Side-chain replacements in a nanobody modelled against a cotton phloem protein

The surface covered by the binder was rich in aromatic side chains and spanned several strands and their adjoining loops. It belonged to the Gossypium protein PHLOEM PROTEIN 2-LIKE A9-like, of which the sequence used may be a single domain. All structures and binding effects reported here were computed, and none was measured.

Target sequence: MAKPIGSSTSSKNEKECAELVQVSWLEVTGVTPKLHASTYQITFQLSLEKGASGWTGAPVFLMAKVGKKGKYKWKKLEVEKLTRDPTDFPSVRDPFGVEIGNDQPDKRLYFGLYEVWSGRWKQGLKVYKATVKQIKK

Starting nanobody sequence: QVQLVESGGGLVQAGGSLRLSCAASGITVNEFNMGWYRQAPGKERELVAGIFFDGDLTYYADSVKGRFTISRDNAKNTVYLQMNSLKPEDTAVYYCAAYKLGSIKYKYWGQGTQVTVSS

A model of the two together, with the target as the first chain:
């Protein structure tokens, strides 16, 4: 069963459930249940610890596709600009959205946060949750 | 068994051009993210250029942007790196790599081809 990172039944302490990332290969993924045809926005809630390293110049991508055989849409994220304060990326001013059409046979979103190019040791990124939000009802 | 075989390296004068090839077997290059990396003696391996599996996105290191072009020929199952306006700083062993999203177990490397740029 695939679920967004950071989804929790712990009601008031989601920020305390952050996953600390220490990797040379970043791949944090999720799959939604079947969704209605609509437009969806995807965000990750993230922060950088003081002393985080390896993220400057590393190409971090938010990627998503509709259905297992779909084509990926992507947005490069500037994660090196994060602070210690948990923040939703991308910002509302530059959102990342994906449209699920009525005719698509697999209405699940496959999405993730990827840095799979540099091979550089990276540490100090905290991943709290991923959110898939329907934009209209 | 997956193999990535690089070719096209050699000695070239500064300002010259080379075209590297990465012939793949055991995988289909349009199903993988393909990348070119290089490593000079005493330096860490660095990403030079990448092409995403769906063919819509390429990525270049700042040091090669505008001079190098990555491309893919699906019929020949081969990825290319066209290197123009070569500089002595481009001297390195060049490696082809293949990555598949959704599985960190599927990453493959070629054995490399030497590029030497003389002044």
């Amino acid at each position: 069963m695939a679920k967004p990172i950071g989804s929790s039944t712990s009601s008031k302490n989601e920020k305390e459930c952050a996953e600390l990332v220490q990797v040379s290969w970043l791949e944090v993924t999720g799959v939604t249940p079947k969704l209605h045809a609509s437009t969806y926005q995807i965000t990750f809630q993230l922060s950088l610890e003081k002393g985080a390293s390896g993220w400057t110049g590393a190409p971090v991508f938010l990627m998503a596709k509709v259905g297992k055989k779909g084509k990926y849409k992507w947005k490069k994220l500037e994660v090196e600009k994060l602070t210690r304060d948990p923040t939703d990326f991308p910002s509302v001013r530059d959102p990342f959205g994906v449209e699920i059409g009525n005719d698509q046979p697999d209405k699940r979103l496959y999405f993730g946060l990827y840095e799979v190019w540099s091979g550089r040791w990276k540490q100090g990124l905290k991943v709290y949750k991923a959110t898939v939000k329907q934009i209209k009802k | 068994q997956v193999q990535l075989v690089e070719s096209g390296g050699g000695l070239v004068q500064a300002g010259g051009s080379l075209r590297l090839s990465c012939a793949a077997s055991g995988i289909t290059v349009n199903e993988f993210n393909m990348g070119w990396y290089r490593q000079a003696p005493g330096k860490e391996r660095e990403l030079v250029a990448g092409i995403f599996f769906d063919g819509d996105l390429t990525y270049y290191a700042d040091s090669v942007k505008g001079r190098f072009t990555i491309s893919r020929d699906n019929a020949k199952n081969t990825v290319y790196l066209q290197m123009n306006s070569l500089k002595p700083e481009d001297t390195a062993v060049y490696y082809c790599a293949a990555y598949k999203l959704g599985s960190i177990k599927y990453k493959y490397w070629g054995q490399g081809t030497q590029v030497t740029v003389s002044s």

Numbering is sequential along each chain, without an antibody scheme. In the starting model, binder Asn33, Tyr37, Leu47 and Phe52 gathered around target Trp117. The binder's CDR2 loop lay across target Pro59, Phe61, Met63, Tyr72 and Trp74, while CDR3 reached target Trp25, Glu27 and Tyr114. Each candidate was made by replacing binder residues in the incumbent, the best design up to that point, and was compared with it.

The first candidate carried Tyr99Ile in CDR3, where the tyrosine had packed against target Trp25. With this replacement, the predicted hold on the target tightened greatly, and the candidate became the incumbent. Ile99 touched both Trp25 and Trp117 of the target. The pose shifted, bringing the backbone of binder Met34 into a hydrogen bond with Trp117, although some CDR2 packing was lost. The shorter, branched side chain probably let the binder settle more snugly around the two tryptophans.

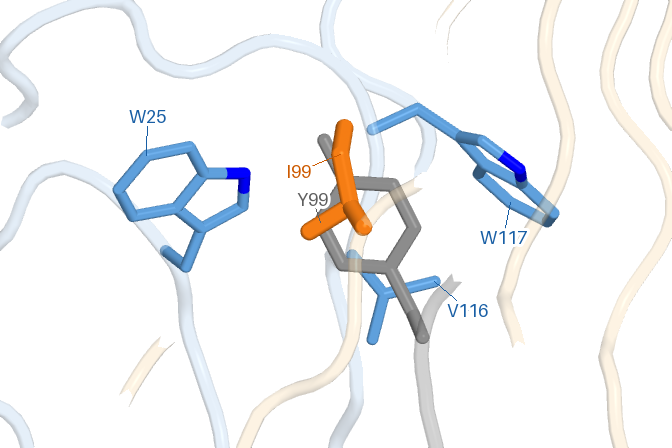
Tyr99Ile with target Trp25, Val116 and Trp117, showing the old side chain in gray, the new one in orange and target residues in blue. Each close-up shows one of several predicted models, with close polar atoms joined by dashes; only those that persist from model to model count as bonds in the text.

Asn33Ser/Ile51Leu/Asp56Glu/Gly102Val came next. Asn33 had rested on target Val116 and Asp56 had formed a salt bridge with target Lys71, while Ile51 and Gly102 grazed target Trp117 and Glu27, respectively. Per the model, the set probably impaired recognition severely, and it was dropped. No reliable pose emerged. Valine may have strained a turn that needed glycine, but the replacements could not be judged separately.

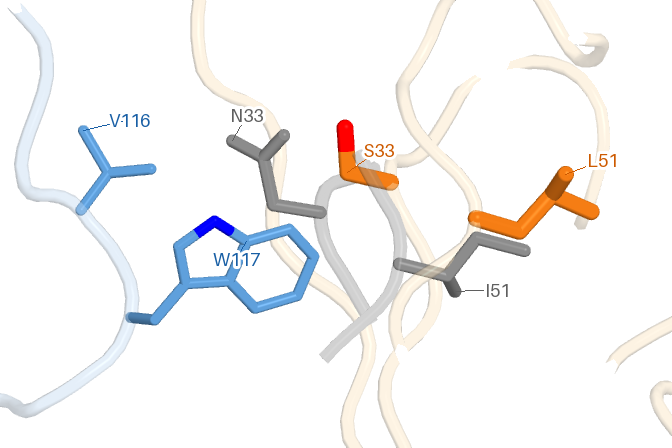
Asn33Ser and Ile51Leu with target Val116 and Trp117.

Gly35Met added a long side chain where the glycine had only brushed target Trp117. Computationally, this candidate bound far less favorably than the incumbent and was discarded. The model could not place it with confidence. Methionine probably filled space needed by the target's indole ring, suggesting that a residue with little contact can matter for the room it leaves.

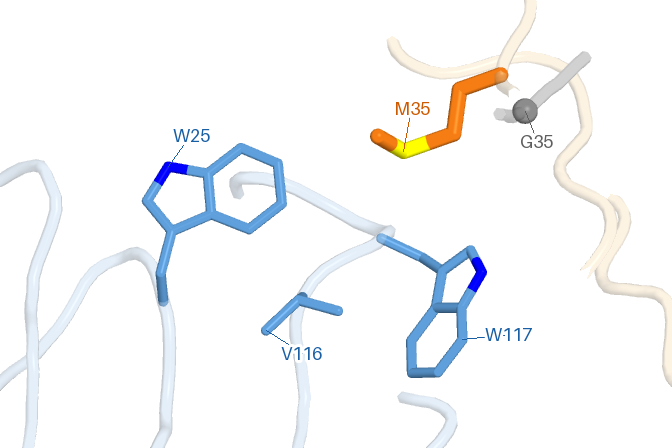
Gly35Met with target Trp25, Val116 and Trp117.

In Asn33Val/Phe52Trp/Asp54Asn/Lys107Arg, the old residues all touched the target: Asn33 at Val116, Phe52 at Met63, Tyr72, Tyr114, Val116 and Trp117, and Lys107 at Trp25. Asp54 had packed on target Tyr72 and formed a salt bridge with target Lys65. The predicted result was a gain in binding, and all four were carried forward. Val33 packed on target Trp117, Trp52 kept the phenylalanine's partners, and Arg107 hydrogen-bonded to the backbone of target Val116 and Trp117. Asn54 had no stable contact, but binder Asp56 gained a hydrogen bond to the backbone of target Tyr72. A broader ring and new backbone bonds plausibly outweighed the lost salt bridge.

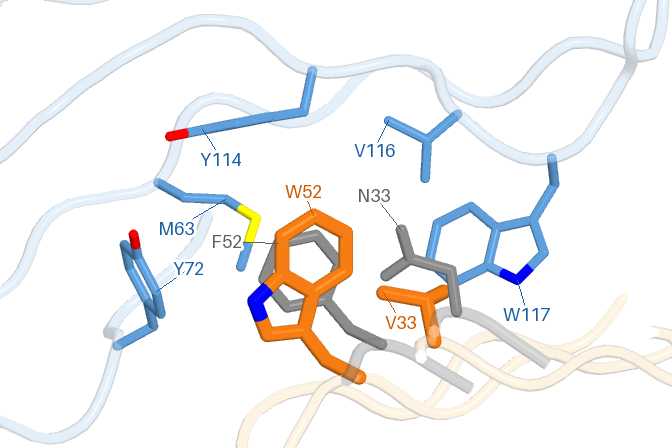
Phe52Trp and Asn33Val with target Met63, Tyr72, Tyr114, Val116 and Trp117.

The next candidate was Val33Asn/Gly50Ala/Leu57Val/Thr58His. Val33 and, faintly, Gly50 had touched target Trp117; Leu57 had packed on target Phe61, Met63 and Trp74, and Thr58 skimmed Trp74. The combination was predicted to be strongly detrimental, yielded no dependable pose and was rejected. Asparagine at position 33 had been tolerated earlier, so crowding by Ala50 or the shorter reach of Val57 seemed likelier explanations.

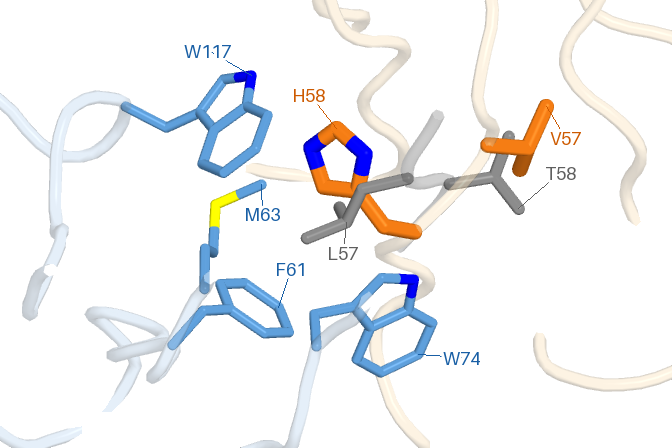
Leu57Val and Thr58His with target Phe61, Met63, Trp74 and Trp117, the two designs superposed.

Met34Ile/Ile51Phe/Leu57Val/Lys105Trp again shortened Leu57 on its hydrophobic patch. Met34 had bonded through its backbone to target Trp117, which Ile51 grazed, and Lys105 had lain on target Trp25 while pairing with target Glu27. The modelled hold loosened sharply, and the incumbent stayed. The placement was too uncertain to read contacts from. Tryptophan could not have kept the salt bridge, and replacements at the usually inward-facing positions 34 and 51 may have disturbed the binder's loops.

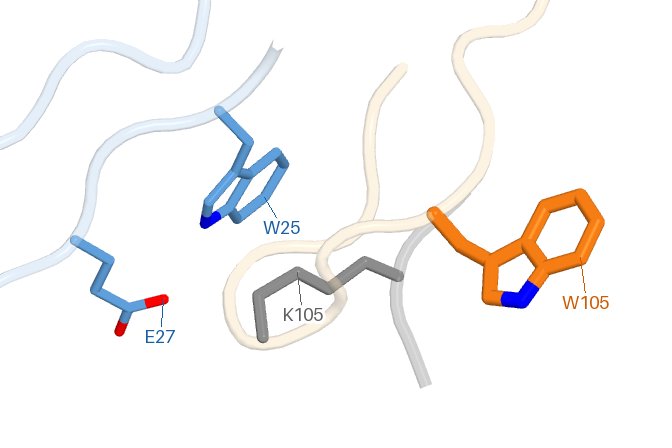
Lys105Trp with target Trp25 and Glu27.

In Gly50Asn/Ile51Leu/Thr58Lys/Leu101Ile, the main contact involved was that of Leu101 with target Trp25 and Val116. Gly50 and Ile51 had lightly touched target Trp117, and Thr58 target Trp74. According to the model, recognition was probably much impaired, and the set was not kept. No credible pose was found. Added bulk at position 50, beside the target tryptophan, was again a possible cause.

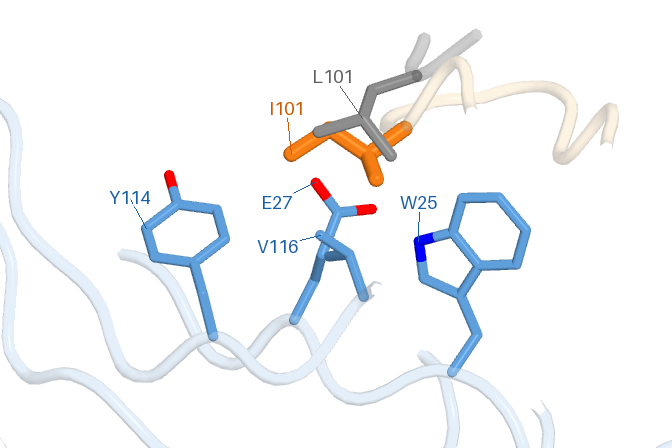
Leu101Ile with target Trp25, Glu27, Tyr114 and Val116, the two designs superposed.

Gly50Ser/Tyr59Arg altered the same glycine near target Trp117 and a tyrosine that had packed on target Pro59, Phe61 and Lys76. In the computation, this candidate bound much less favorably than the incumbent, which was retained. Its position on the target was unresolved. Arginine would have exchanged a flat ring for a positive charge near Lys76, and serine may have crowded Trp117; either could have been enough.

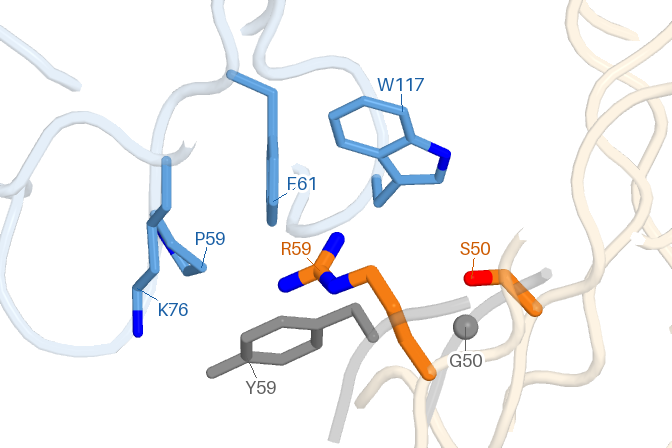
Tyr59Arg and Gly50Ser with target Pro59, Phe61, Lys76 and Trp117.

Trp52Met/Asp56Thr/Leu57Tyr/Tyr106Ile followed. Trp52 and Leu57 had covered the hydrophobic surface around target Met63, Asp56 had hydrogen-bonded to target Tyr72 and Trp74, and Tyr106 had only glanced off target Trp25. The predicted result was a large loss of binding, and the candidate was set aside. Without a trustworthy pose the cause remained open, though altering so much of the CDR2 contact surface probably spoiled its fit.

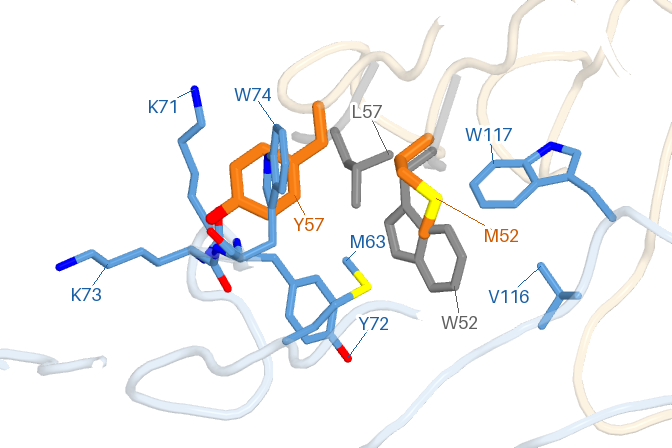
Trp52Met and Leu57Tyr with target Met63, Lys71, Tyr72, Lys73, Trp74, Val116 and Trp117, the two designs superposed.

Glu31Asp/Thr58Arg involved a glutamate with no persistent target contact and the threonine at the edge of target Trp74. The pair was predicted to be beneficial for binding and entered the incumbent. Neither new residue touched the target consistently, so the contacts did not explain the gain.

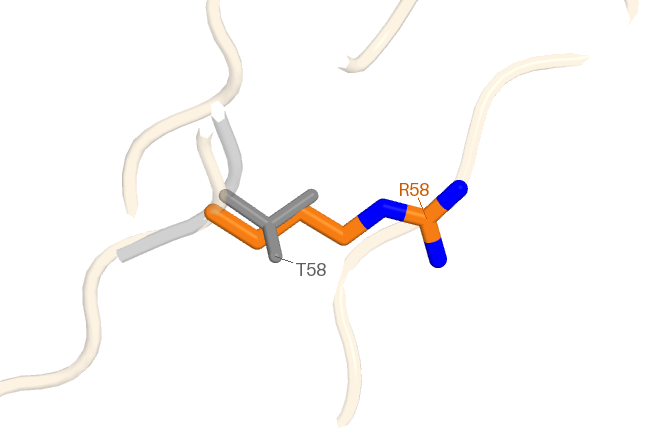
Thr58Arg, with no target residue near enough to be drawn.

Leu57Phe/Leu101Gln replaced two leucines, the first packed on target Phe61, Met63, Trp74 and Trp117, the second on target Trp25, Tyr114 and Val116. The predicted hold loosened greatly, and both leucines were kept. Phe57 reached the same partners, but neighboring binder Asp56 lost its backbone hydrogen bond to Trp74. Gln101 still touched Trp25 and gained a hydrogen bond to target Glu27, while leaving Tyr114 and Val116. The polar contact may have been poor compensation for nonpolar packing, or the larger ring may have displaced CDR2.

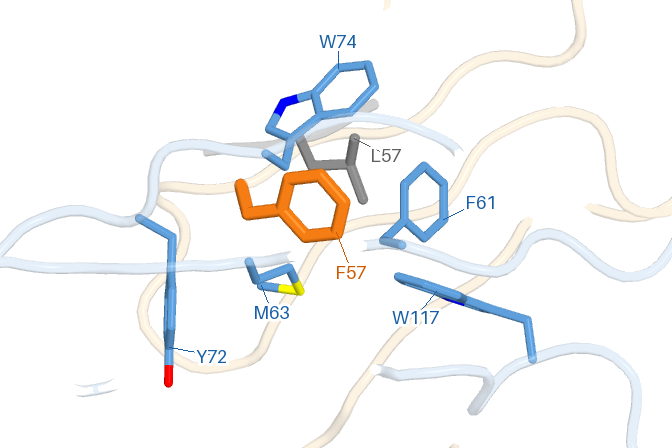
Leu57Phe with target Phe61, Met63, Tyr72, Trp74 and Trp117.

Phe32Tyr/Trp52Phe/Asn54Asp/Arg107Lys included three reversions to the starting sequence. Phe32 and Asn54 had made no lasting contact, whereas Trp52 had spanned the patch from target Tyr72 to Trp117 and Arg107 had bonded to the backbone of target Val116 and Trp117. Per the model, recognition probably suffered badly, and the candidate was dropped. Phe52 packed only on target Met63 and Trp117, Lys107 and Asp54 merely grazed the target, and Tyr32 made no steady contact. Hydrogen bonds from binder Met34 and Asp56 also disappeared, suggesting a looser fit overall.

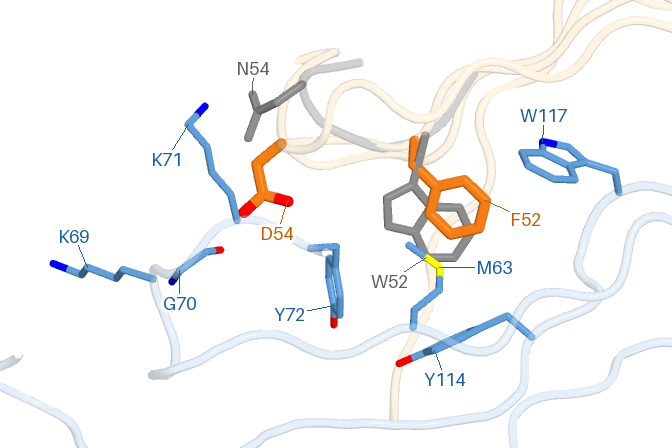
Trp52Phe and Asn54Asp with target Met63, Lys69, Gly70, Lys71, Tyr72, Tyr114 and Trp117.

Trp52Phe/Arg107Lys then changed only the central ring and the backbone-bonding arginine. Computed binding was far less favorable than that of the incumbent, which stood. Phe52 again lost target Tyr72, Tyr114 and Val116, and Lys107 bonded to the backbone of target Trp117 but not Val116. The same Met34 and Asp56 hydrogen bonds vanished. The indole and the guanidinium group probably helped seat the whole binder, although their separate shares remained unknown.

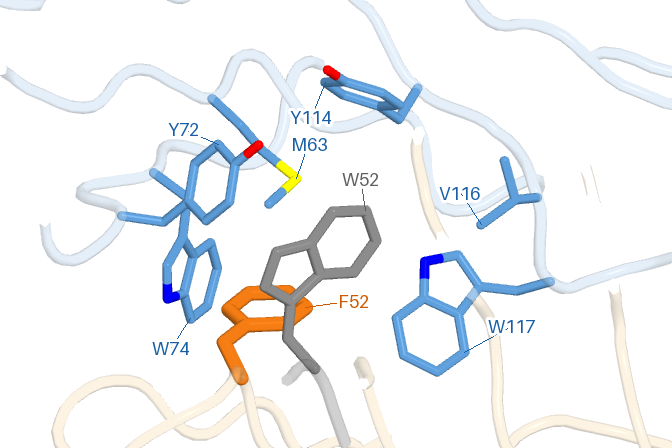
Trp52Phe with target Met63, Tyr72, Trp74, Tyr114, Val116 and Trp117.

Lys105Arg was made where the lysine had packed on target Trp25 and Glu27 and formed a salt bridge with the latter. The predicted result was near parity in binding, so the incumbent kept its lysine. Arginine preserved the salt bridge and the Trp25 contact, suggesting that either long, positive side chain suited this site.

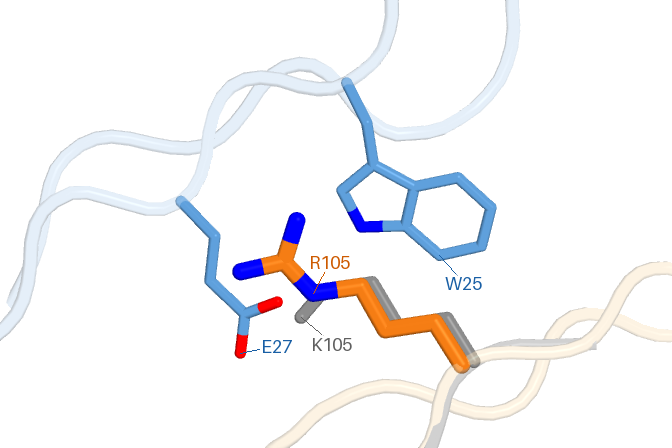
Lys105Arg with target Trp25 and Glu27.

Asp56Trp replaced a residue that had packed on target Lys71 and Tyr72, hydrogen-bonded to the Tyr72 backbone, and bonded through its own backbone to target Trp74. It was predicted to be highly detrimental and was rejected. Trp56 still packed on Lys71 and Tyr72, but the hydrogen bonds were gone. The bulky ring apparently could not substitute for a small, negative hydrogen-bond acceptor beside this lysine-rich loop.

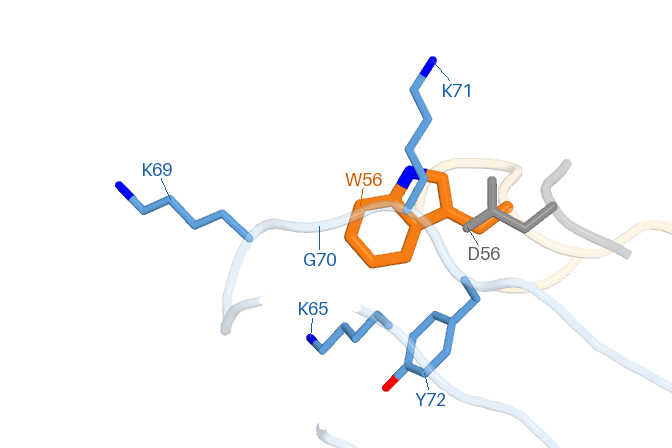
Asp56Trp with target Lys65, Lys69, Gly70, Lys71 and Tyr72.

In Phe53Ile/Gly55Ser, the phenylalanine had only skimmed target Tyr72 and the glycine had made no regular contact. With this pair, the predicted hold tightened, and the candidate became the incumbent. Ile53 made no stable contact, but Ser55 packed on Tyr72, and binder Asn54 gained hydrogen bonds to the backbone of target Gly70 and Tyr72. Binder Asp56 gave up its bond to the Tyr72 backbone and its packing on Lys71, and Trp52 left target Trp117. CDR2 had probably rearranged into a better match for the target loop.

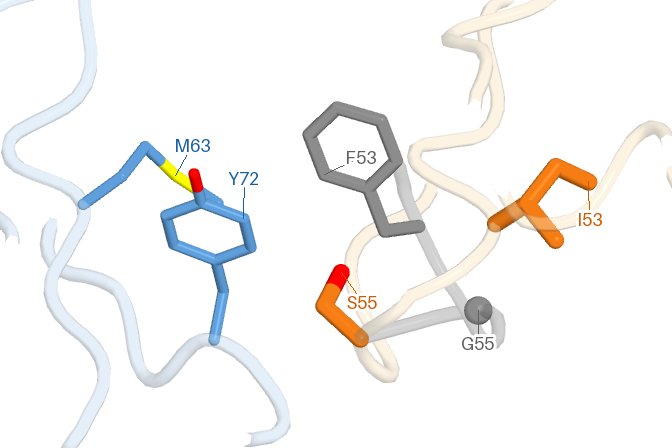
Gly55Ser and Phe53Ile with target Met63 and Tyr72, the two designs superposed.

This candidate was the best overall, with a confidently modelled interface and predicted binding far better than that of the start. It carried Glu31Asp/Asn33Val/Phe52Trp/Phe53Ile/Asp54Asn/Gly55Ser/Thr58Arg/Tyr99Ile/Lys107Arg.

Final nanobody sequence: QVQLVESGGGLVQAGGSLRLSCAASGITVNDFVMGWYRQAPGKERELVAGIWINSDLRYYADSVKGRFTISRDNAKNTVYLQMNSLKPEDTAVYYCAAIKLGSIKYRYWGQGTQVTVSS

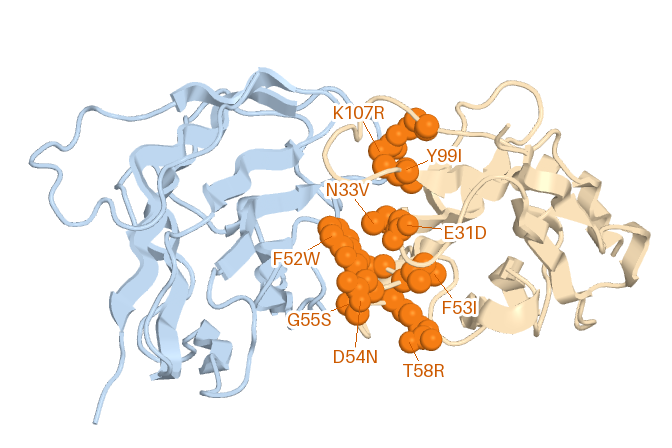
The whole final complex, with the target in pale blue, the binder in pale orange and side chains that differ from the start as orange spheres.

The predictions favored a binder that surrounded target Trp117 with Val33, Tyr37, Leu47, Leu57 and Tyr59, hydrogen-bonded to it through Tyr37 and the Met34 backbone, and left room with glycines at positions 35 and, less certainly, 50. Isoleucine was favored over tyrosine at position 99, although it was not among the final contacts. The hydrophobic surface of target Phe61, Met63, Tyr72, Trp74 and Tyr114 was best served by a broad tryptophan at binder position 52, leucines at 57 and 101 and an aromatic ring at 59, though these were only ever varied in combination.

At the edges, the predictions favored small polar residues at binder positions 54 to 56 against target Gly70 to Trp74, arginine at 107 for the target Val116 backbone, and lysine or arginine at 105 near target Glu27. They disfavored a long side chain at 35, a bulky ring at 56, and the joint return to phenylalanine at 52 and lysine at 107.